An isoleucine flanked by charged side chains marks the binding site on the target, a bacterial ribbon-helix-helix CopG domain-containing protein. The site spans two helices and the loop between them, and the binder is an 82-residue, three-helix minibinder. All structures and binding effects described here come from computation, not measurement.

Target sequence: MKNQHLSDPITMRIPRDLLAEIEEIASLTERSRSWVIVRAMKAYLAAEGREIRDIAKARCAIENGEGIDLDTVIEEAEAIIKGAAA

Starting binder sequence: SNNPKGHALAVRAAHAIQRFRQILEASGGTRGAFLQVVKELRDEGKALKKAVEAQIESEADKKFALLVLMYLFKEFLKIIQQ

This is the structural model for those sequences.
């Protein structure tokens, strides 16, 4: 069985036209509104959300002076490509 | 400090990384997909460097933007080589 730890219920207000679209998709898929929202948020967090976190982490690392390597990633990529072509 | 052009370029780099992940995931991590991704990363890195020079006026902001871009791509490159 899938173990899923759900939070307590949350309350939010959604623009009317967005809610109407969510309800339409829920109806077409025979799923709940919650199912549609959670699925959409999982997709967002796996894509755009991850990008936001990666950028924030990169900025933090640079601001904290973590061993900045001035060698370019481009030179490293070129070496990998040349090694494969040899 | 506030560098919206540098941030926009960081977003562009993150989008490229997401595409690279998708290529590797779709292939199951084949050697051919790995090399394709490395070549695309090289090309995007070159394009991003040019964009920093063209779009950012402050030399300090250019330097910071380049460091962020290099960090993003370097961390990704480390991961895919493991």
């Amino acid at each position: 069985m899938k173990n899923q730890h759900l939070s307590d219920p949350i309350t939010m207000r959604i623009p009317r036209d967005l809610l109407a679209e969510i309800e339409e998709i829920a109806s077409l898929t025979e799923r709940s509104r919650s199912w549609v929202i959670v699925r959409a948020m999982k997709a967002y967090l796996a894509a755009e959300g991850r990008e936001i976190r990666d950028i924030a982490k990169a900025r933090c690392a640079i601001e904290n002076g973590e061993g900045i390597d001035l060698d370019t990633v481009i030179e490293e990529a070129e070496a990998i490509i040349k090694g494969a072509a040899a | 400090s506030n560098n919206p052009k540098g941030h926009a370029l960081a977003v562009r780099a993150a989008h490229a990384i997401q595409r690279f992940r998708q290529i590797l995931e779709a292939s199951g991590g084949t050697r051919g997909a790995f090399l394709q991704v490395v070549k695309e990363l090289r090309d995007e890195g070159k394009a991003l460097k040019k964009a920093v020079e063209a779009q950012i006026e402050s030399e300090a902001d250019k330097k910071f933007a380049l460091l962020v871009l290099m960090y993003l791509f370097k961390e990704f490159l480390k991961i895919i080589q493991q």

Judged against the starting design, L67F in binder helix 3 is predicted to weaken binding. Leucine rests against target I62 and I68, whereas phenylalanine keeps I62 and trades I68 for A61, E66 and G67. Binder F64 and V68 also lose contacts, suggesting that the ring displaces its neighbors. Leucine stays.

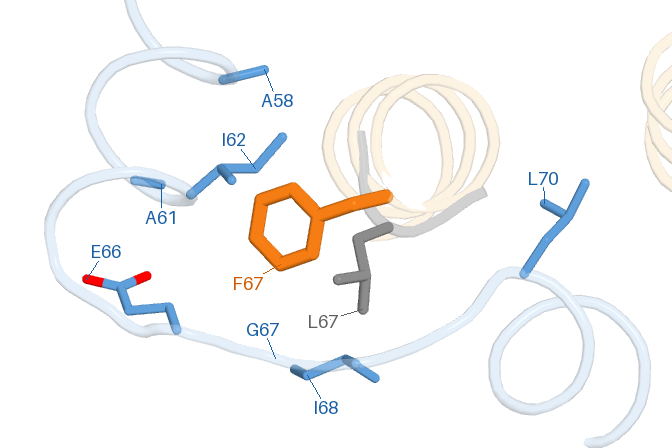
L67F near target I62, E66 and I68, with the old side chain gray, the new one orange and target residues blue. These views use one predicted model apiece and draw its polar contacts as dashes; some don't hold up in repeat predictions, and the text doesn't count them.

M70K, on the same helix, seems to hurt modelled binding. Methionine lies against target V73, while the lysine variant cannot be placed reliably. A charge may be unwelcome beside this nonpolar side chain, and the swap is dropped.

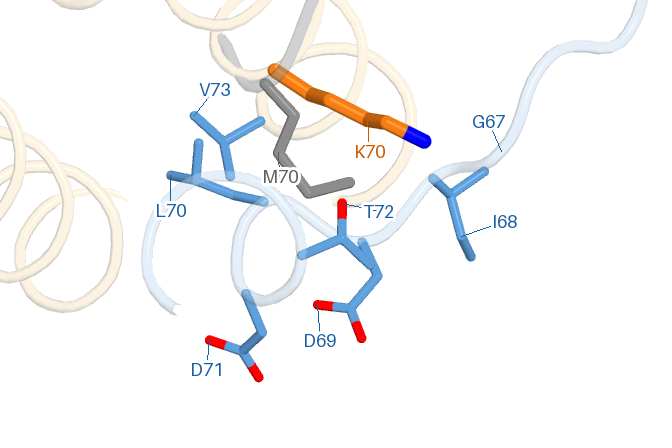
M70K beside target I68, L70 and V73.

With Q18R in helix 1, predicted affinity rises. Glutamine only grazes target A46, A47 and E51, but arginine lies against A47 and forms a salt bridge with E51, probably helped by its length and charge. Elsewhere, hydrogen bonds appear to target R59 and the A84 backbone. This becomes the best design so far.

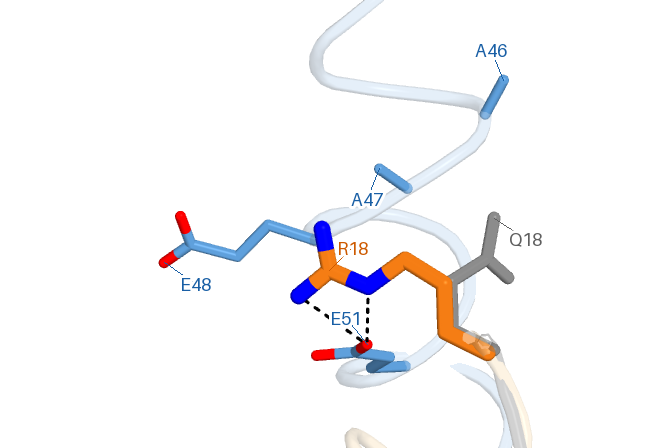
Q18R beside target A47 and E51.

V68F in helix 3 amounts to a large downgrade in computed binding. Valine touches target R59, and phenylalanine adds I55, A58 and I62. However, binder S1 and N2 lose their hydrogen bonds to target R59, and binder A10 leaves target I55. The ring may wedge helix 1 away, and valine is retained.

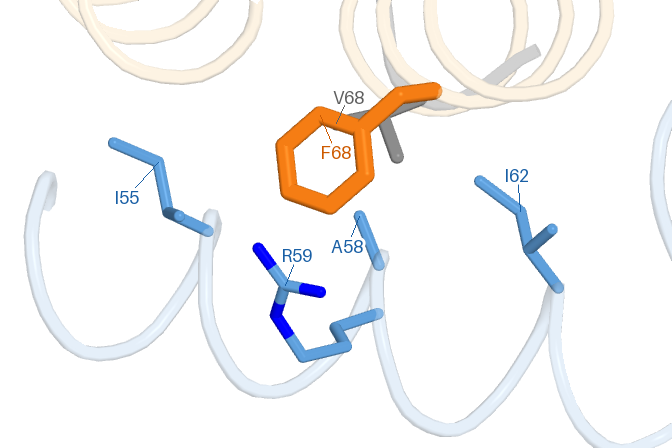
V68F among target I55, A58, R59 and I62.

With A14N in helix 1, affinity is expected to decrease. Asparagine preserves alanine's contacts with target E51 and I55 and adds a hydrogen bond to the E51 backbone. Yet binder H15 loses its own bond to that glutamate, and binder R18 leaves target A47, so the extra bulk seems to disturb a close fit. Alanine stays.

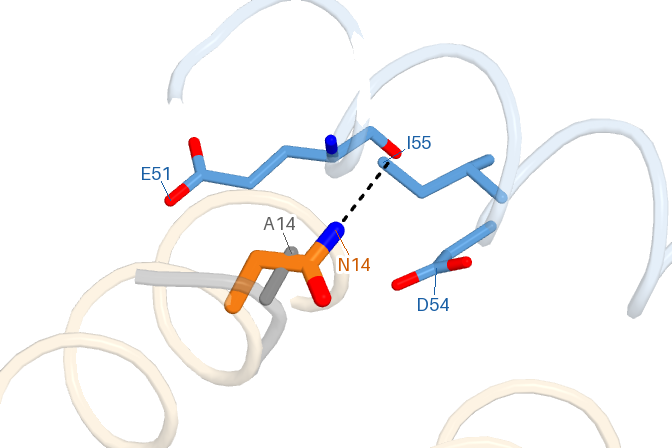
A14N beside target E51, D54 and I55.

Judged against the best design so far, R21S in helix 1 makes essentially no predicted difference. Arginine lies against target R50, while serine makes no lasting contact. Lost packing and relief of like-charge repulsion may cancel, and the swap is not kept.

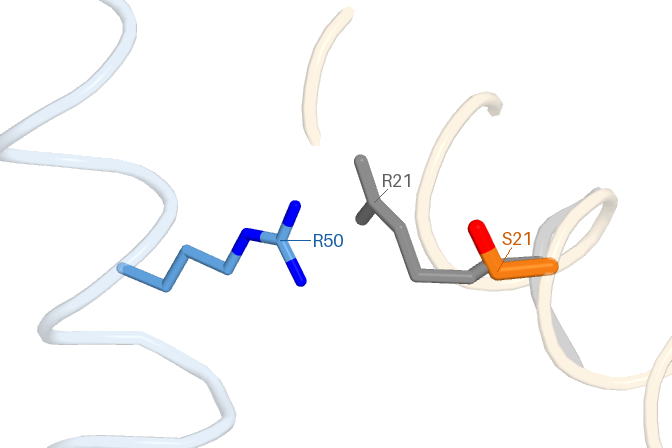
R21S opposite target R50.

H15S, also in helix 1, appears neutral for modelled binding. Histidine hydrogen-bonds to target E51, which serine scarcely reaches, and the binder's N-terminal bonds to target R59 disappear. The histidine may be dispensable because binder R18 also engages the glutamate. The design is left unchanged.

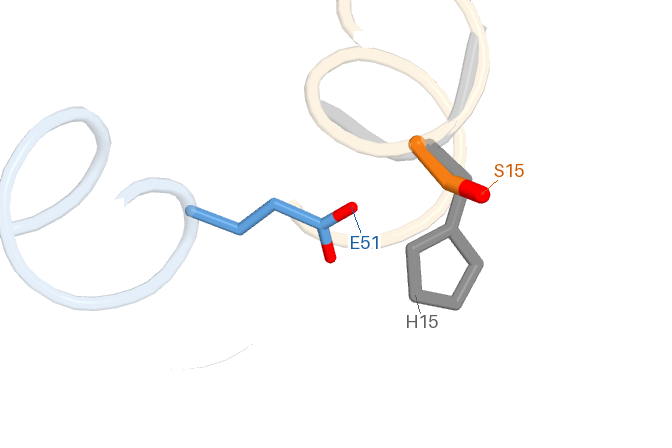
H15S beside target E51.

When helix 1 is modified through A10L, predicted affinity rises. Both side chains contact target I55, but leucine presumably covers more of its nonpolar surface. Binder H7 also gains a hydrogen bond to target R59, and binder V68 reaches target A58. The swap is carried forward with Q18R.

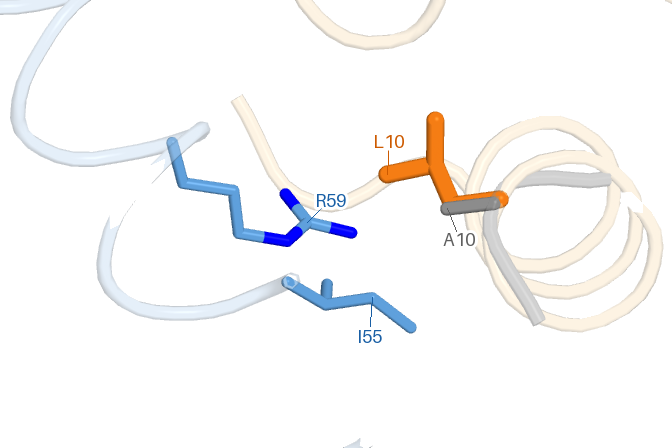
A10L beside target I55 and R59.

Y71F in helix 3 is a predicted downgrade to binding. Either ring sits against target A58 and A61, so the contacts do not explain why removing the hydroxyl matters. Tyrosine is retained.

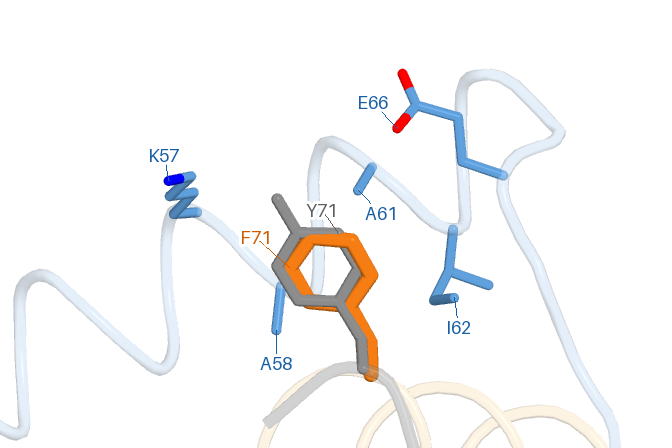
Y71F near target A58, A61 and E66.

After L69M in helix 3, affinity is expected to stay about level. Leucine only brushes target L70, and methionine finds no stable partner, consistent with a peripheral position. New contacts from binder R42 and K46 to target E78 bring no evident net gain, and leucine stays.

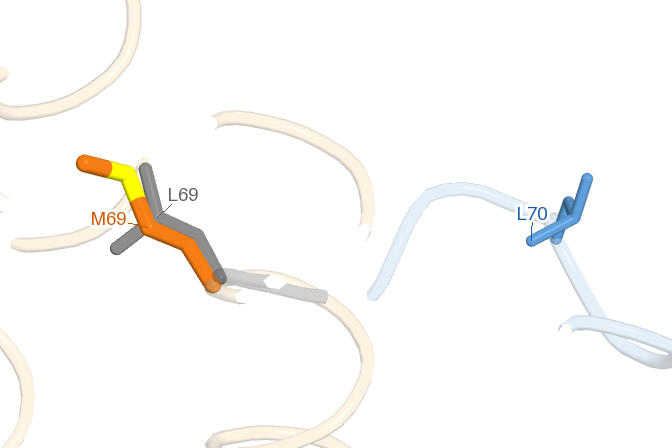
L69M near target L70.

Relative to the best design so far, L77G in helix 3 greatly diminishes predicted binding. Leucine lies across target E76 and I80, whereas the glycine variant has no dependable pose. Glycine removes the side chain and may also loosen the helix. The swap is discarded.

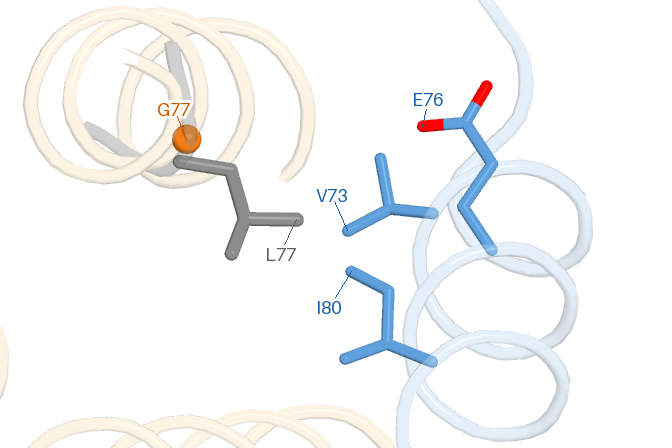
L77G near target V73, E76 and I80.

L72Y, again in helix 3, seems to hurt modelled binding severely. Leucine fits against target D54, I55 and A58, and tyrosine loses A58. Binder A14 also separates from target I55, and binder S1 and H7 release target R59. The larger ring probably crowds helix 1 off the site, and leucine is kept.

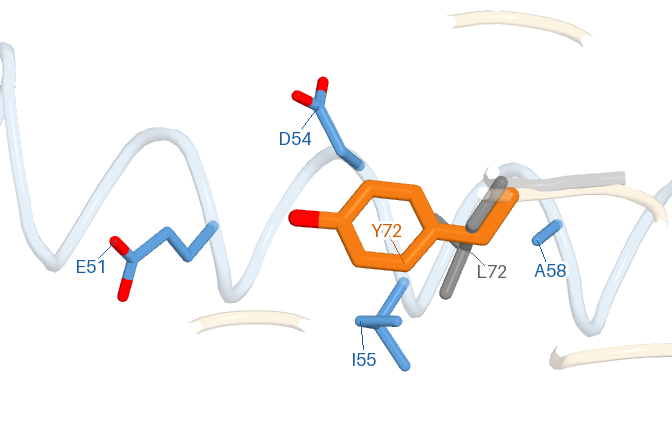
L72Y among target D54, I55 and A58.

The next round introduces R18G, and predicted affinity falls. Glycine replaces neither arginine's salt bridge with target E51 nor its contact with target A47, and hydrogen bonds from binder S1, H7 and H15 vanish too. This supports a role for a long, positive side chain here, and arginine stays.

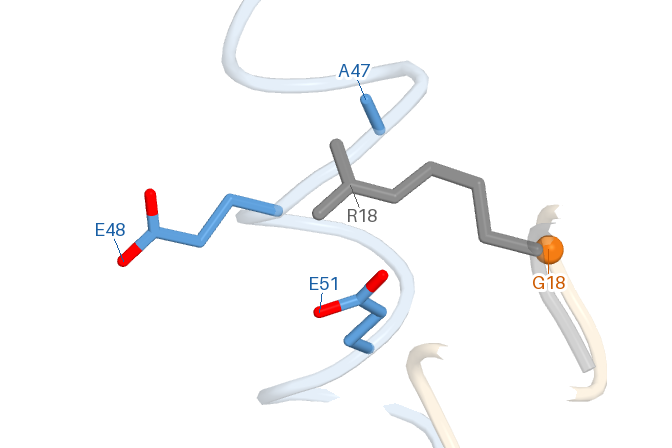
R18G beside target A47, E48 and E51.

A14K represents a large downgrade in computed binding. Lysine gains a salt bridge with target E51 but gives up alanine's packing against E51 and I55, while binder L10 also loses that isoleucine. As with asparagine, a new polar bond apparently cannot repay the cost of crowding. The swap is rejected.

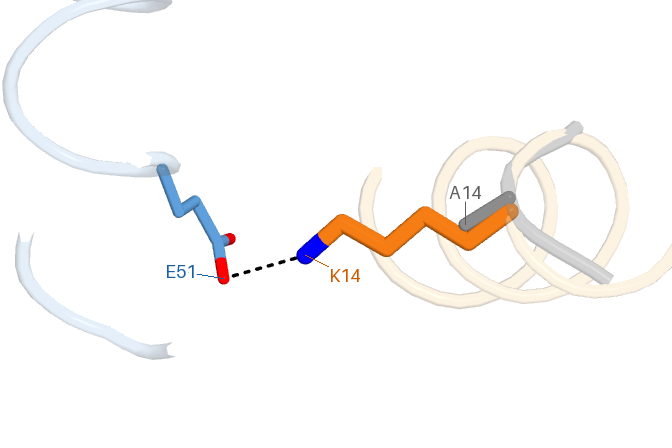
A14K beside target E51, with the old binder overlaid on the new pose.

In the case of R18P, affinity is expected to decrease sharply. Arginine engages target A47 and E51, but the proline variant gives no trustworthy arrangement to compare. Proline lacks both the charge and a backbone amide hydrogen, so it may distort helix 1 as well. Arginine again remains.

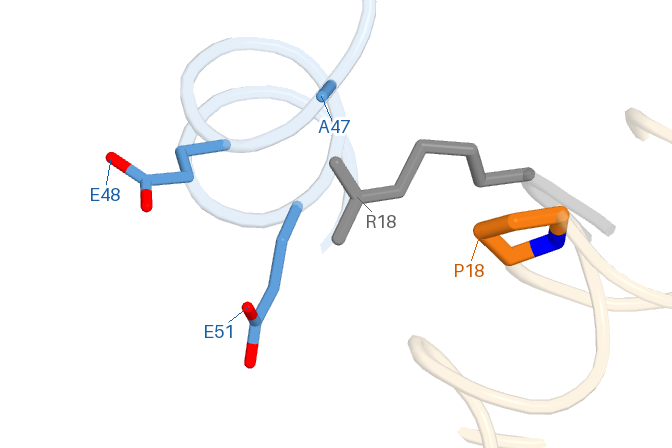
R18P near target A47, E48 and E51.

Judged against the best design so far, M70A improves predicted binding. Methionine contacts target I68, D69, L70 and V73, while alanine touches only I68 and L70. Given the earlier lysine result, a small nonpolar side chain probably lets helix 3 settle more comfortably against the target loop. The swap is carried forward.

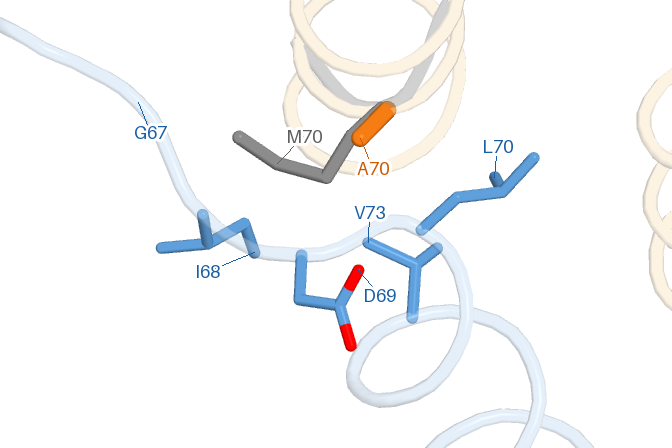
M70A beside target I68, D69, L70 and V73.

L67A looks neutral for modelled binding. Alanine keeps leucine's contact with target I62, so this position seems to tolerate trimming better than the enlargement to phenylalanine. Leucine is retained.

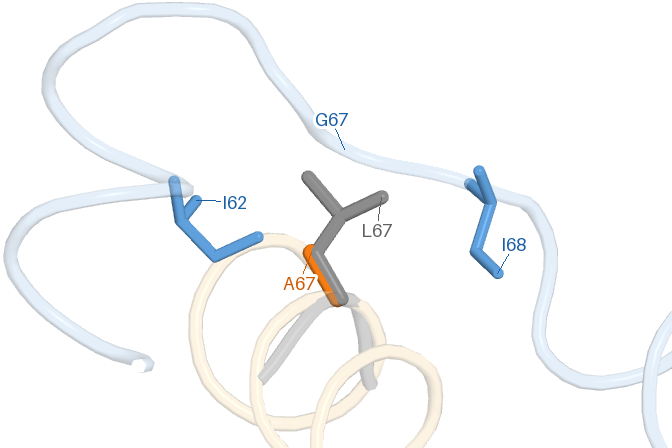
L67A near target I62, G67 and I68.

When helix 2 is modified through R42H, predicted affinity holds roughly steady. Arginine forms a salt bridge with target E78 and touches I81, whereas histidine rests against target I74 and E78. The new packing may offset the lost charge pair, and the swap is not adopted.

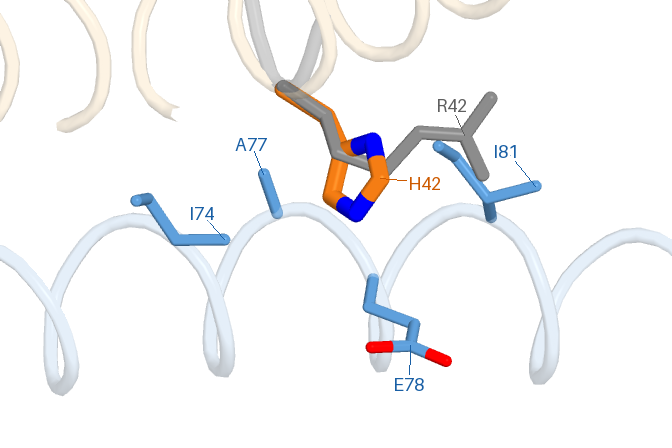
R42H among target I74, E78 and I81.

The best design overall combines Q18R, A10L and M70A. It is predicted to bind far better than the start, with a confidently modelled interface.

Final binder sequence: SNNPKGHALLVRAAHAIRRFRQILEASGGTRGAFLQVVKELRDEGKALKKAVEAQIESEADKKFALLVLAYLFKEFLKIIQQ

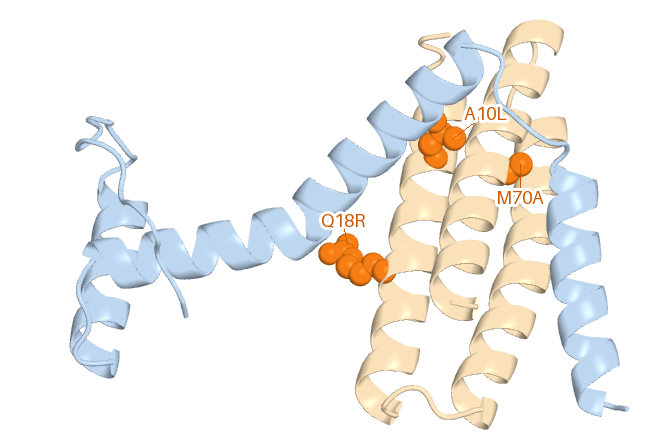
The final complex, with the target pale blue, the binder pale orange and the side chains changed by A10L, Q18R and M70A as orange spheres.

The predictions favor a binder that fits closely around target I55, with leucine at binder positions 10 and 72 and a small alanine at 14. Arginine at binder position 18 supplies the reach and charge to pair with target E51. Along binder helix 3, the favored residues are a compact valine at 68, tyrosine at 71 over target A58 and A61, alanine at 70 against the target loop, and leucine at 77 beside target E76. Binder F34, L35 and V38 cover the nonpolar face around target I80, I81 and A84, although no swap tests them. Binder positions 15, 21, 42 and 69 tolerate the replacements tried, and 67 accepts alanine.

The predictions disfavor aromatic rings at binder positions 67, 68 and 72, larger polar side chains at 14, lysine at 70, loss of the hydroxyl at 71, glycine at 18 or 77, and proline at 18. Against this target, an added contact seems worthwhile only when the surrounding fit is largely preserved.